Fitting an antibody to a charged helix and loop surface

A charged patch of protein is already well served by water. An antibody that covers it must replace that water with suitable polar partners while finding enough nonpolar surface to rest against. The target here, a DUF4287 domain-containing protein from Chloroflexota, poses this problem across helices and loops that mix acidic, basic and hydrophobic side chains.

The target sequence is: MSTRSKGPRGFSEETVRGKTGKSSEEWYALLDAWDAPEKGHTATAKYLRDEHDVDSWWAQSVTVRYEYTRGLRQPPSETDG

The starting antibody variable domains are: VH: QVQLVQSGAEVKKPGSSVKVSCKASGGTFNNNAISWVRQAPGQGLEWMGWIYPISGVTNYAQKFQGRVIITADESSNTAYMELNSLKSEDTAVYYCAKQVYEPDPDDPGVYKAAGMIWGQGTMVTVSS VL: DIVLTQTPLSLPVSLGDQASISCRSSQSLLNDDGNNYLHWYLQKPGQSPKLLIYKASNRFSGVPDRFSGSGSGTDFTLKISRVEAEDLGVYFCSQTYQPPPYTFGAGTKLELK

In silico complex, binder last:
């Protein structure tokens, strides 16, 4: 059973797999294994593009959604500070 | 504030195993990596490995590969480190440590990794 | 593995002194995001390490402004502008640059003369 990520504007898992070759959960486990939070957003998107041949737009999308699930990103309306 | 509370001190015989717990409470972090680091008496700090509790993915330092098992129970915010085939040189204080995030000043609502906060430590003494 | 070399290993001071501790890395810790993945911790006797400075120069929340970090690439410095009794203990630098394992310096003991 997949856990829905933060951010209500996600694509279906079928679309993600079709466009990137893996499900969101598969990508997130791979990014965890790579220790992506210690590398940051730019390096994570680059890693997906360069090491896994993910299209630039989708690499950015997967990275942002990953960040929501790991608490590295919060919805815009709650973080005025 | 996130706090890490570890299980109590243990005295073990050579050849046995120990399992130390680390409970995280408070904060917004539940999905951060949890590392295990040890410090033998009078010695420096030695990273053993980490786990991402949400995915269960682990990474172990090569020295401990095959002897250490790091697990997590996401529902209880608790991580565990089990070290097998104990020897006297495994006598040390064992720490869990959690990745912490700080706000990115250039991007509202975004956080970035900022080192670790540590539990209080668990003394494991291995002696006959 | 990335080796972190701290100097000095022991730093005797009087209260009120300025203190300076060096950490040299065997390779650059500067990441593509412009940050240096070098952190400083203080371990007081009988306590766990406490985070002071992250990413070379950022004070962690609640850390007094007498602590400052500087440096880039391979050479890093922690400074304490006016040492207080509560600052005594062992200071470690640590790196979380990729790939694992994460490593630590051997420590610098800040102690009274």
């Amino acid at each position: 059973m997949s856990t829905r990520s933060k951010g209500p504007r996600g694509f279906s898992e079928e679309t993600v797999r079709g466009k990137t070759g893996k499900s969101s959960e598969e990508w997130y486990a791979l990014l965890d294994a790579w220790d992506a939070p210690e590398k940051g957003h730019t390096a994570t998107a680059k890693y997906l593009r360069d090491e896994h041949d993910v299209d630039s737009w989708w690499a950015q999308s997967v990275t942002v959604r990953y960040e929501y699930t790991r608490g590295l990103r919060q919805p815009p309306s709650e973080t005025d500070g | 504030q996130v706090q890490l509370v570890q299980s109590g001190a243990e005295v073990k015989k050579p050849g046995s195993s120990v399992k130390v717990s680390c409970k995280a409470s408070g904060g917004t972090f539940n999905n951060n990596a949890i590392s295990w680091v040890r410090q033998a008496p009078g010695q420096g700090l030695e990273w053993m490995g980490w786990i991402y509790p949400i995915s269960g993915v682990t990474n172990y330092a090569q020295k401990f590969q095959g002897r250490v098992i790091i697990t997590a129970d996401e529902s209880s915010n608790t991580a565990y480190m089990e070290l097998n085939s104990l020897k006297s040189e495994d006598t040390a204080v064992y720490y869990c440590a959690k990745q912490v995030y700080e706000p990115d000043p250039d991007d509202p609502g975004v956080y970035k990794a900022a080192g670790m906060i540590w539990g209080q430590g668990t003394m494991v003494t291995v002696s006959s | 593995d990335i080796v972190l070399t701290q100097t000095p290993l022991s730093l005797p001071v009087s209260l009120g002194d300025q203190a300076s501790i060096s950490c040299r890395s065997s390779q650059s810790l500067l990441n593509d995001d412009g940050n240096n993945y070098l952190h400083w911790y203080l371990q007081k006797p009988g306590q766990s390490p406490k985070l002071l400075i992250y990413k070379a120069s950022n004070r962690f929340s609640g850390v007094p402004d007498r602590f400052s970090g500087s440096g880039s690439g391979t050479d890093f410095t922690l400074k304490i502008s006016r040492v207080e009794a509560e600052d005594l203990g062992v200071y470690f630098c640590s790196q979380t640059y990729q790939p694992p394992p994460y490593t630590f310096g051997a420590g610098t003991k800040l102690e009274l003369k």

Residues are numbered sequentially along each chain, without a standard antibody scheme. All structures are computed, and every statement about binding rests on a prediction rather than a measurement.

At the start, the second heavy-chain binding loop lies against target Ala29 through Pro37, and the third reaches target Leu72 and Gln74. The light chain meets target Asp35, Glu38 and Lys39. Each trial edits the best design so far, called the parent, and is compared with it. Edits carry forward only when the variant improves on the parent.

The first trial changes heavy-chain valine 57 to phenylalanine and light-chain aspartate 33 to tyrosine. The pair is expected to reduce affinity sharply. In the parent, the valine sits against target Ala29, Asp32 and Ala33, while the aspartate only grazes target Lys39. A large ring may fit poorly against that helix, but the variant cannot be placed reliably, so the cause is uncertain.

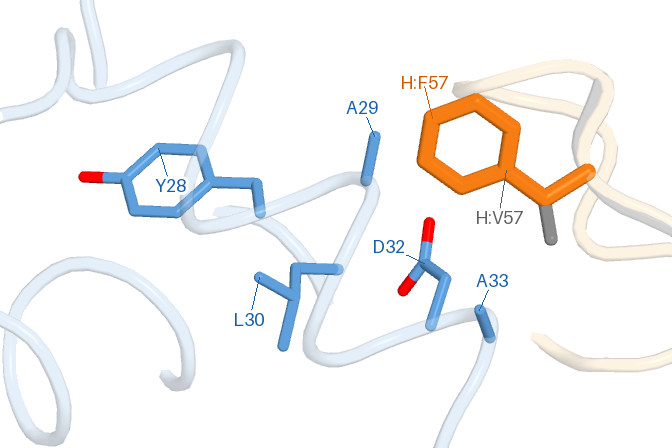
Heavy-chain valine 57 to phenylalanine is overlaid on the parent's pose near target Ala29, Asp32 and Ala33, with the old side chain gray, the new one orange and the target blue. Throughout, dashed lines are the polar contacts of just the one model drawn; the text counts only contacts that most of the models share.

Trial 2 changes heavy-chain glycine 109 to isoleucine and light-chain tyrosine 102 to aspartate, and is expected to reduce affinity. The isoleucine keeps the glycine's backbone hydrogen bond to target Gln74. The aspartate loses the tyrosine's hydrogen bond to target Asp35, and light-chain Gln98 lets go of that residue too. Replacing an acid's donor with another acid is the likelier fault.

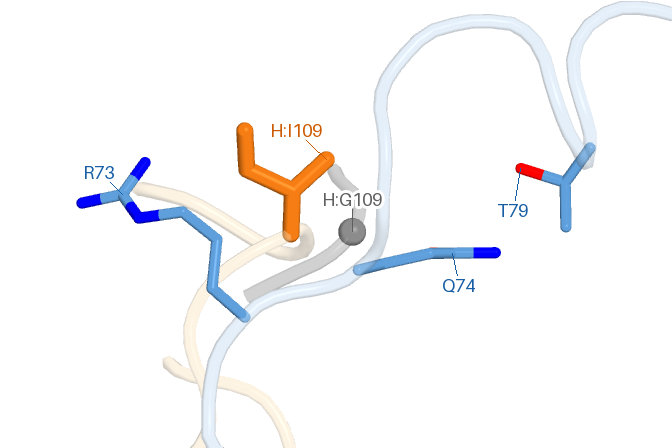
Heavy-chain glycine 109 to isoleucine is shown beside target Arg73 and Gln74.

In trial 3, heavy-chain valine 57 to alanine accompanies heavy-chain tyrosine 111 to aspartate. Together they are expected to reduce affinity greatly. No dependable arrangement of the complex emerges. The parent's tyrosine covers target Leu72 and Gln74, so both edits plausibly remove useful nonpolar surface, and one also puts a charge beside a leucine.

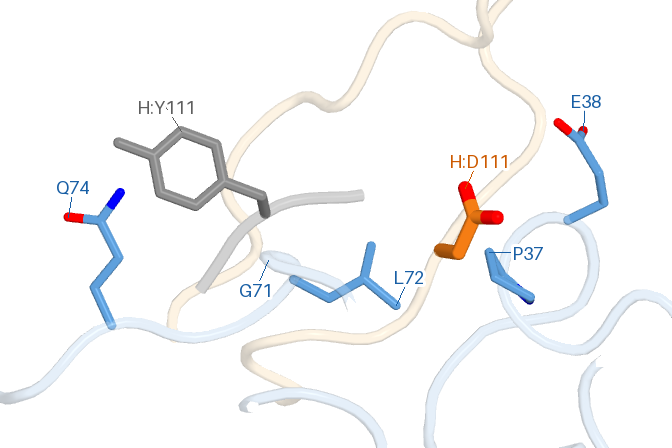
Heavy-chain tyrosine 111 to aspartate is overlaid on the parent's pose near target Leu72 and Gln74.

Trial 4 combines heavy-chain valine 57 to isoleucine with light-chain glutamine 98 to histidine. This variant is expected to reduce affinity. Although larger, the isoleucine loses touch with target Ala29. The histidine gives up the glutamine's hydrogen bonds to target Asp35 and Lys39 for one to the backbone of target Trp34. A new salt bridge between light-chain Asp32 and target Lys46 apparently does not compensate.

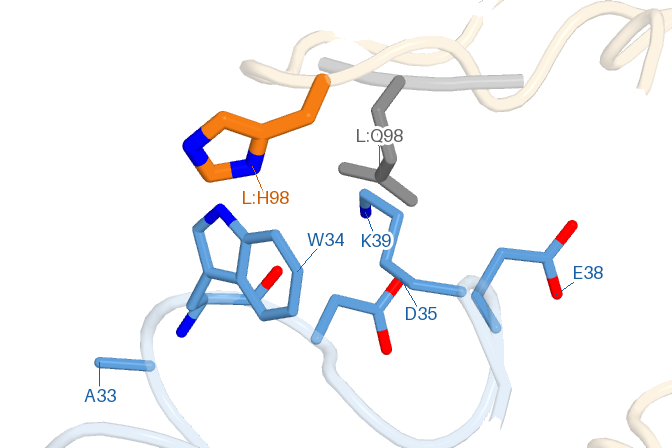
Light-chain glutamine 98 to histidine is shown with target Trp34, Asp35 and Lys39.

Changing heavy-chain tyrosine 101 to threonine and heavy-chain lysine 112 to tyrosine, in trial 5, is expected to reduce affinity severely. The lysine has no lasting target contact in the parent, whereas the tyrosine spans target Pro37, Gly71 and Leu72. Threonine is probably too short to do the same, though the variant's position is too uncertain to confirm this.

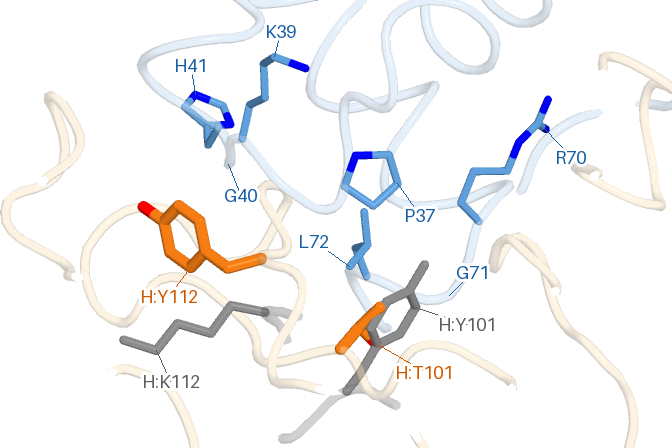
Heavy-chain tyrosine 101 to threonine and lysine 112 to tyrosine are overlaid on the parent's pose near target Pro37, Gly40 and Leu72.

Trial 6 changes heavy-chain aspartate 107 to asparagine and heavy-chain tyrosine 111 to phenylalanine. These edits are expected to enhance affinity, and the variant becomes the parent. Where the aspartate has no stable partner, the neutral amide touches target His41 and hydrogen-bonds to target Thr42. Phenylalanine keeps the backbone bond and side-chain contact with target Leu72 but leaves Gln74. The asparagine's new partners suggest an explanation, although neither edit is tested alone.

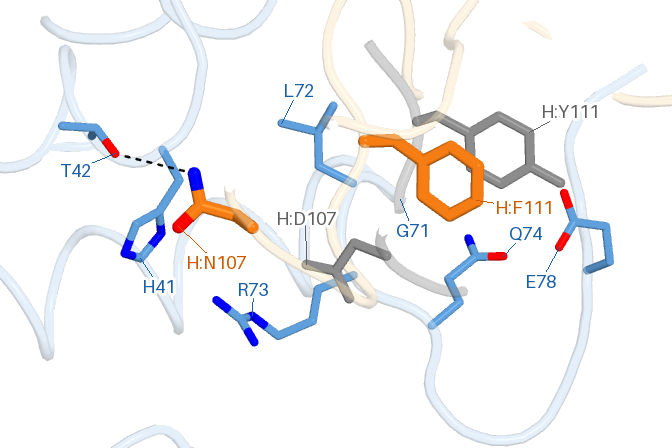
Heavy-chain aspartate 107 to asparagine and tyrosine 111 to phenylalanine are shown with target His41, Thr42 and Leu72.

Trial 7 changes heavy-chain glutamine 99 to arginine and heavy-chain phenylalanine 111 to tyrosine. The combination is expected to enhance affinity and is carried forward alongside heavy-chain Asn107. The parent's glutamine hydrogen-bonds to target Asp35, while arginine forms salt bridges with both Asp35 and Glu38. Its broad, positive tip is well suited to neighbouring acids. The restored tyrosine regains target Gln74 and hydrogen-bonds to it, so both edits may contribute.

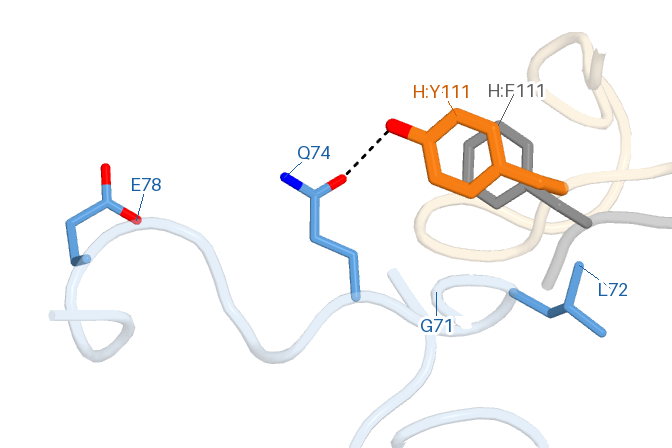
Heavy-chain phenylalanine 111 to tyrosine is shown beside target Leu72 and Gln74.

In trial 8, the edits are heavy-chain tyrosine 52 to phenylalanine and heavy-chain arginine 99 to glutamate. They are expected to reduce affinity drastically. The complex no longer settles into a trustworthy arrangement. Phenylalanine lacks the hydroxyl that bonds to target Asp35, and glutamate would face target Asp35 and Glu38 with a like charge. Repulsion and the loss of donors are both plausible causes.

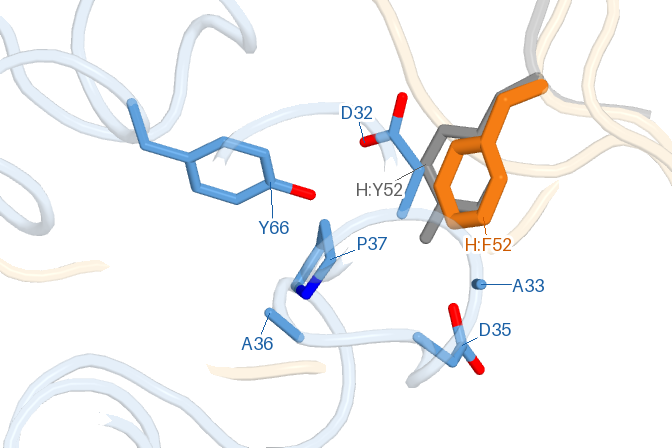
Heavy-chain tyrosine 52 to phenylalanine is overlaid on the parent's pose near target Asp32, Asp35 and Pro37.

Trial 9, heavy-chain asparagine 32 to tyrosine with heavy-chain isoleucine 54 to phenylalanine, is expected to reduce affinity by a wide margin. Yet the tyrosine reaches target Leu72, which the asparagine does not, and the phenylalanine preserves the isoleucine's contact with target Arg70. The contacts do not explain this result.

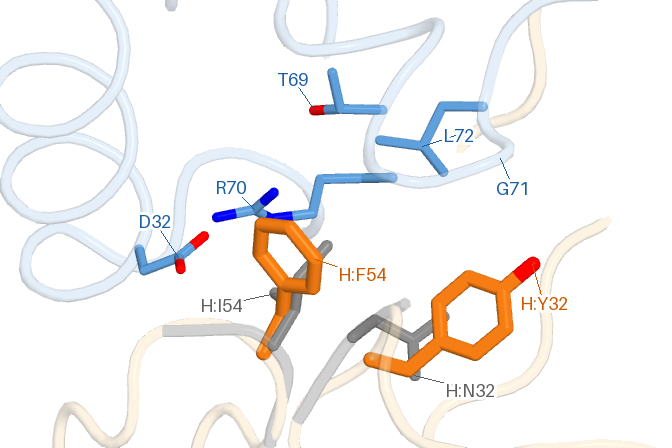
Heavy-chain asparagine 32 to tyrosine and isoleucine 54 to phenylalanine are shown with target Arg70 and Leu72.

Trial 10 changes heavy-chain asparagine 31 to arginine and heavy-chain tyrosine 111 to leucine. Affinity is expected to stay about the same, so the parent stands. The arginine exchanges a backbone hydrogen bond and contact at target Arg70 for a touch on Gly71. Leucine loses target Gln74 but keeps both interactions with Leu72, suggesting that hydrophobic cover matters more here than an aromatic ring.

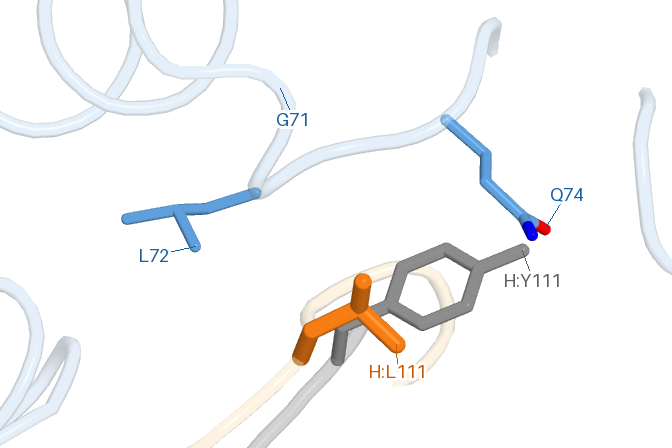
Heavy-chain tyrosine 111 to leucine is shown beside target Leu72 and Gln74.

With heavy-chain asparagine 32 to glutamine and light-chain threonine 96 to alanine, trial 11 is expected to leave affinity essentially unchanged. Neither amide engages the target consistently. Alanine still touches target Glu38 but cannot supply the threonine's hydrogen bond. That bond seems dispensable, perhaps because heavy-chain Arg99 already partners the acid.

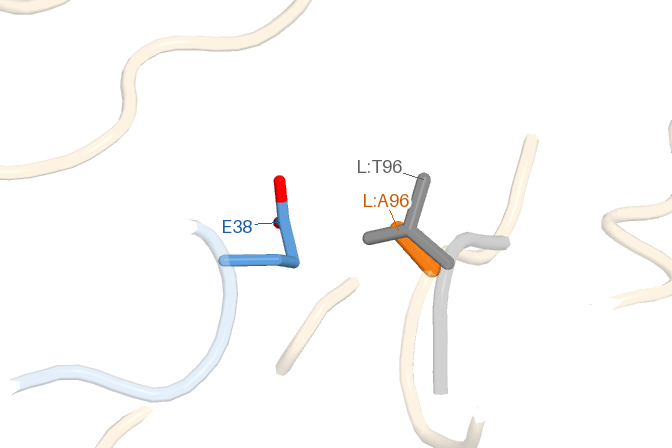
Light-chain threonine 96 to alanine is shown next to target Glu38.

Trial 12 pairs heavy-chain valine 57 to leucine with heavy-chain tyrosine 101 to arginine, a combination expected to reduce affinity. Leucine, like isoleucine earlier, loses target Ala29. Arginine bonds to the backbone of target Gly71 but abandons the ring's contacts with Pro37 and Leu72. Several contacts with target Glu38 also disappear. A flexible, charged side chain may be a poor substitute for a flat ring on this nonpolar patch.

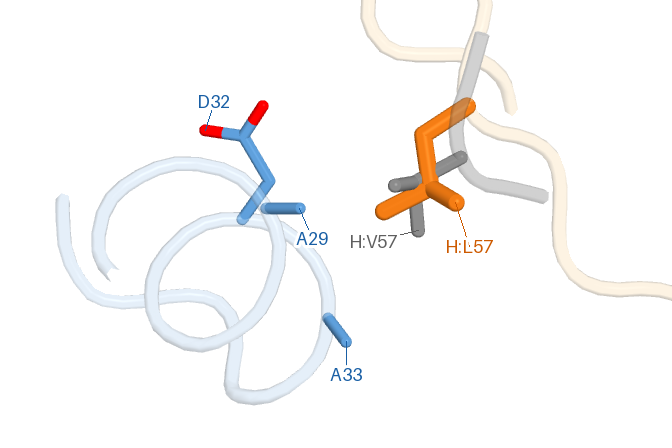
Heavy-chain valine 57 to leucine is shown against target Ala29, Asp32 and Ala33.

Trial 13 changes light-chain threonine 96 to glutamate and light-chain tyrosine 97 to aspartate. The two are expected to reduce affinity steeply. Position 97 only brushes target Lys39 before and after, but the glutamate replaces a hydrogen bond to target Glu38 with a nearby like charge. Since alanine is tolerated at position 96, repulsion is a better explanation than the missing bond.

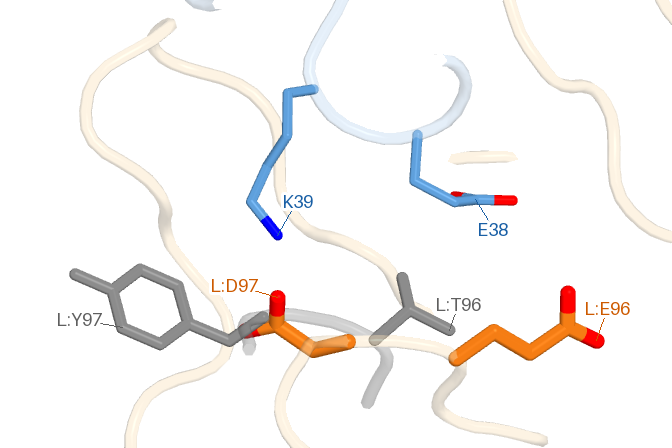
Light-chain threonine 96 to glutamate and tyrosine 97 to aspartate are shown with target Glu38 and Lys39.

In trial 14, heavy-chain tyrosine 52 to asparagine and heavy-chain proline 108 to leucine are expected to reduce affinity heavily. The asparagine hydrogen-bonds to target Asp32 but loses the tyrosine's hold on Asp35 and Pro37. Both replacements tried at position 52 thus lack a long-reaching hydroxyl, which may matter. Position 108 stays clear of the target, although removing proline could loosen the loop.

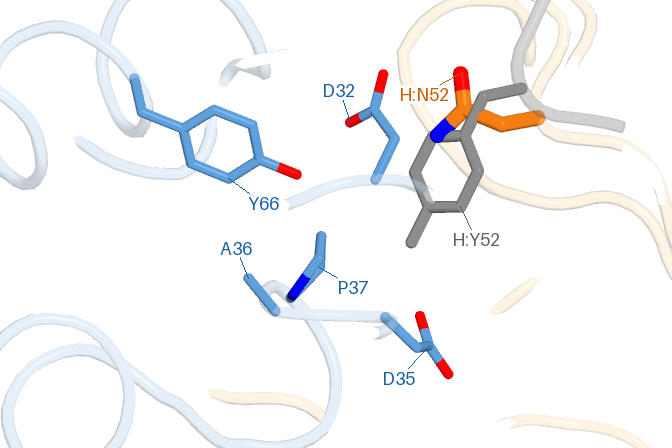
Heavy-chain tyrosine 52 to asparagine is shown with target Asp32, Asp35 and Pro37.

Trial 15 introduces heavy-chain tryptophan 50 to aspartate and heavy-chain glycine 109 to glutamate. This is expected to reduce affinity. The glutamate retains the backbone bond to target Gln74, but the aspartate loses the tryptophan's contacts with target Ala33 and Asp35. Trading a broad ring for a small acid near another acid probably accounts for more of the loss.

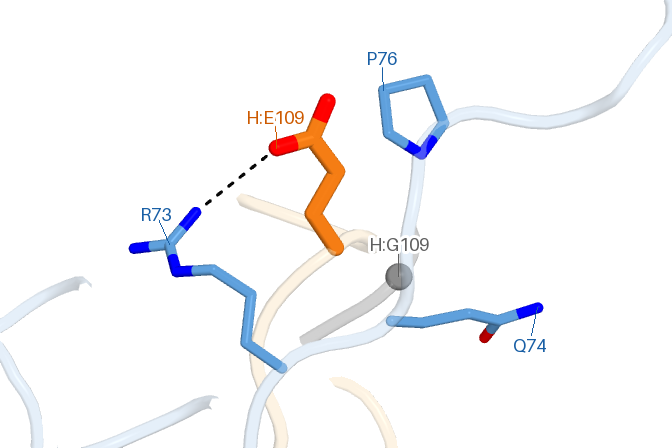
Heavy-chain glycine 109 to glutamate is shown beside target Gln74 and Pro76.

Trial 16 changes heavy-chain glycine 109 to valine and light-chain proline 99 to tyrosine. Little change in affinity is expected. Valine also keeps the backbone bond to target Gln74. Where proline skims target Trp34 and Lys39, tyrosine rests on Trp34 and hydrogen-bonds to target Tyr47. Light-chain Tyr37 meanwhile loses its bond to the backbone of target Glu38, so gains and losses may cancel.

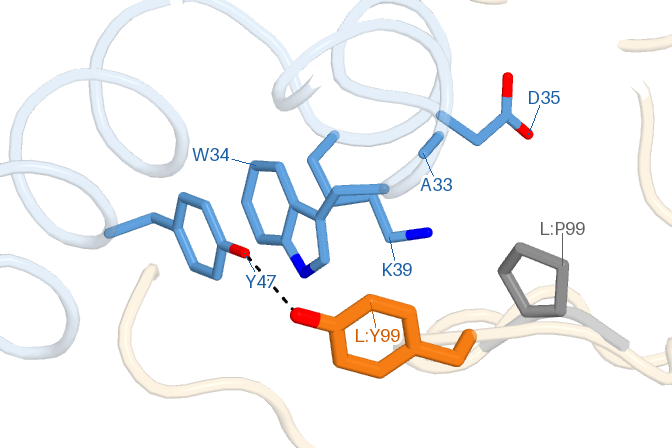
Light-chain proline 99 to tyrosine is shown with target Trp34, Lys39 and Tyr47.

Trial 17 changes heavy-chain glycine 109 to histidine and light-chain proline 99 to glycine. The pair is expected to enhance affinity, giving a new parent. Histidine keeps the backbone bond to target Gln74 and lays its ring against target Pro76. The new glycine makes only glancing contacts, but its flexibility may help the loop settle. Neighbouring contacts shift as well, and the benefit cannot be assigned to one edit.

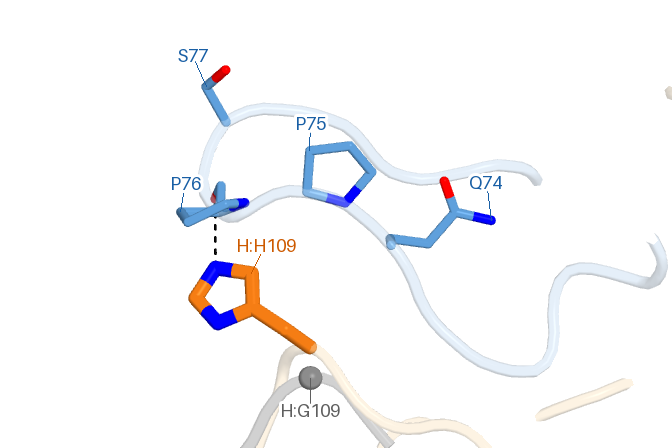
Heavy-chain glycine 109 to histidine is shown with target Gln74 and Pro76.

In trial 18, heavy-chain tyrosine 111 to proline comes with light-chain tyrosine 37 to tryptophan. This variant is expected to reduce affinity profoundly. Tryptophan keeps contact with target Glu38 and adds Pro37. Proline touches target Arg73 and Gln74 but loses Leu72 altogether. Having no backbone amide hydrogen, proline may be unable to sustain the pairing that tyrosine, phenylalanine and leucine all preserve.

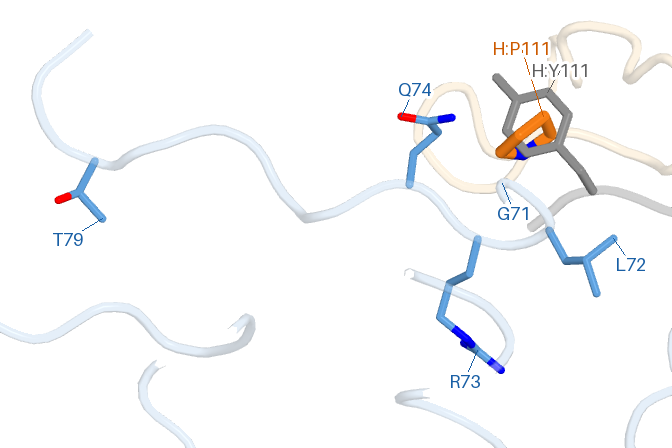
Heavy-chain tyrosine 111 to proline is shown with target Leu72, Arg73 and Gln74.

The best design comes from trial 17 and, with a confidently modelled interface, is expected to enhance affinity greatly over the start. It carries heavy-chain Arg99, Asn107 and His109 and light-chain Gly99, although the asparagine's earlier contacts do not persist in the final model.

Its sequence is: VH: QVQLVQSGAEVKKPGSSVKVSCKASGGTFNNNAISWVRQAPGQGLEWMGWIYPISGVTNYAQKFQGRVIITADESSNTAYMELNSLKSEDTAVYYCAKRVYEPDPDNPHVYKAAGMIWGQGTMVTVSS VL: DIVLTQTPLSLPVSLGDQASISCRSSQSLLNDDGNNYLHWYLQKPGQSPKLLIYKASNRFSGVPDRFSGSGSGTDFTLKISRVEAEDLGVYFCSQTYQGPPYTFGAGTKLELK

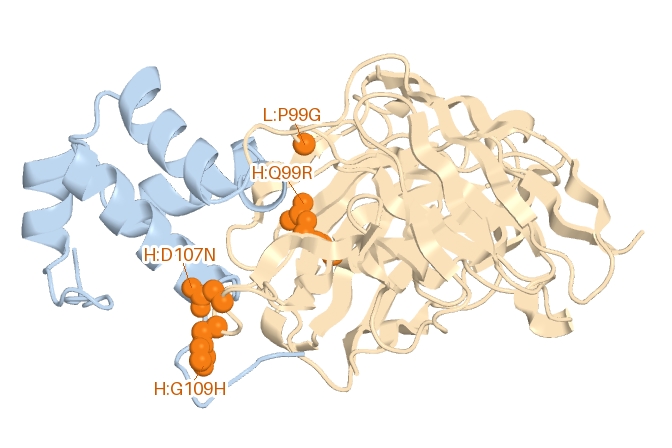
The final complex shows the target in pale blue, the antibody in pale orange and the side chains that differ from the start as orange spheres.

Because the edits come in pairs, the preferences at single positions remain inferences. The predictions favor meeting target Asp35 and Glu38 with positive charge and hydrogen-bond donors: heavy-chain Arg99, supported by heavy-chain Tyr52 and light-chain Tyr102. They favor heavy-chain Trp50 and a compact Val57 against the target helix around Ala33. Along the target loop from Gly71 to Pro76, they favor a ring at heavy-chain position 101, a sizeable hydrophobic residue at 111 and histidine at 109, with the backbone bonds to target Leu72 and Gln74 intact. They disfavor acids facing the target's acidic pair, proline or aspartate at heavy-chain position 111, and the combination of aromatic rings at heavy-chain positions 32 and 54.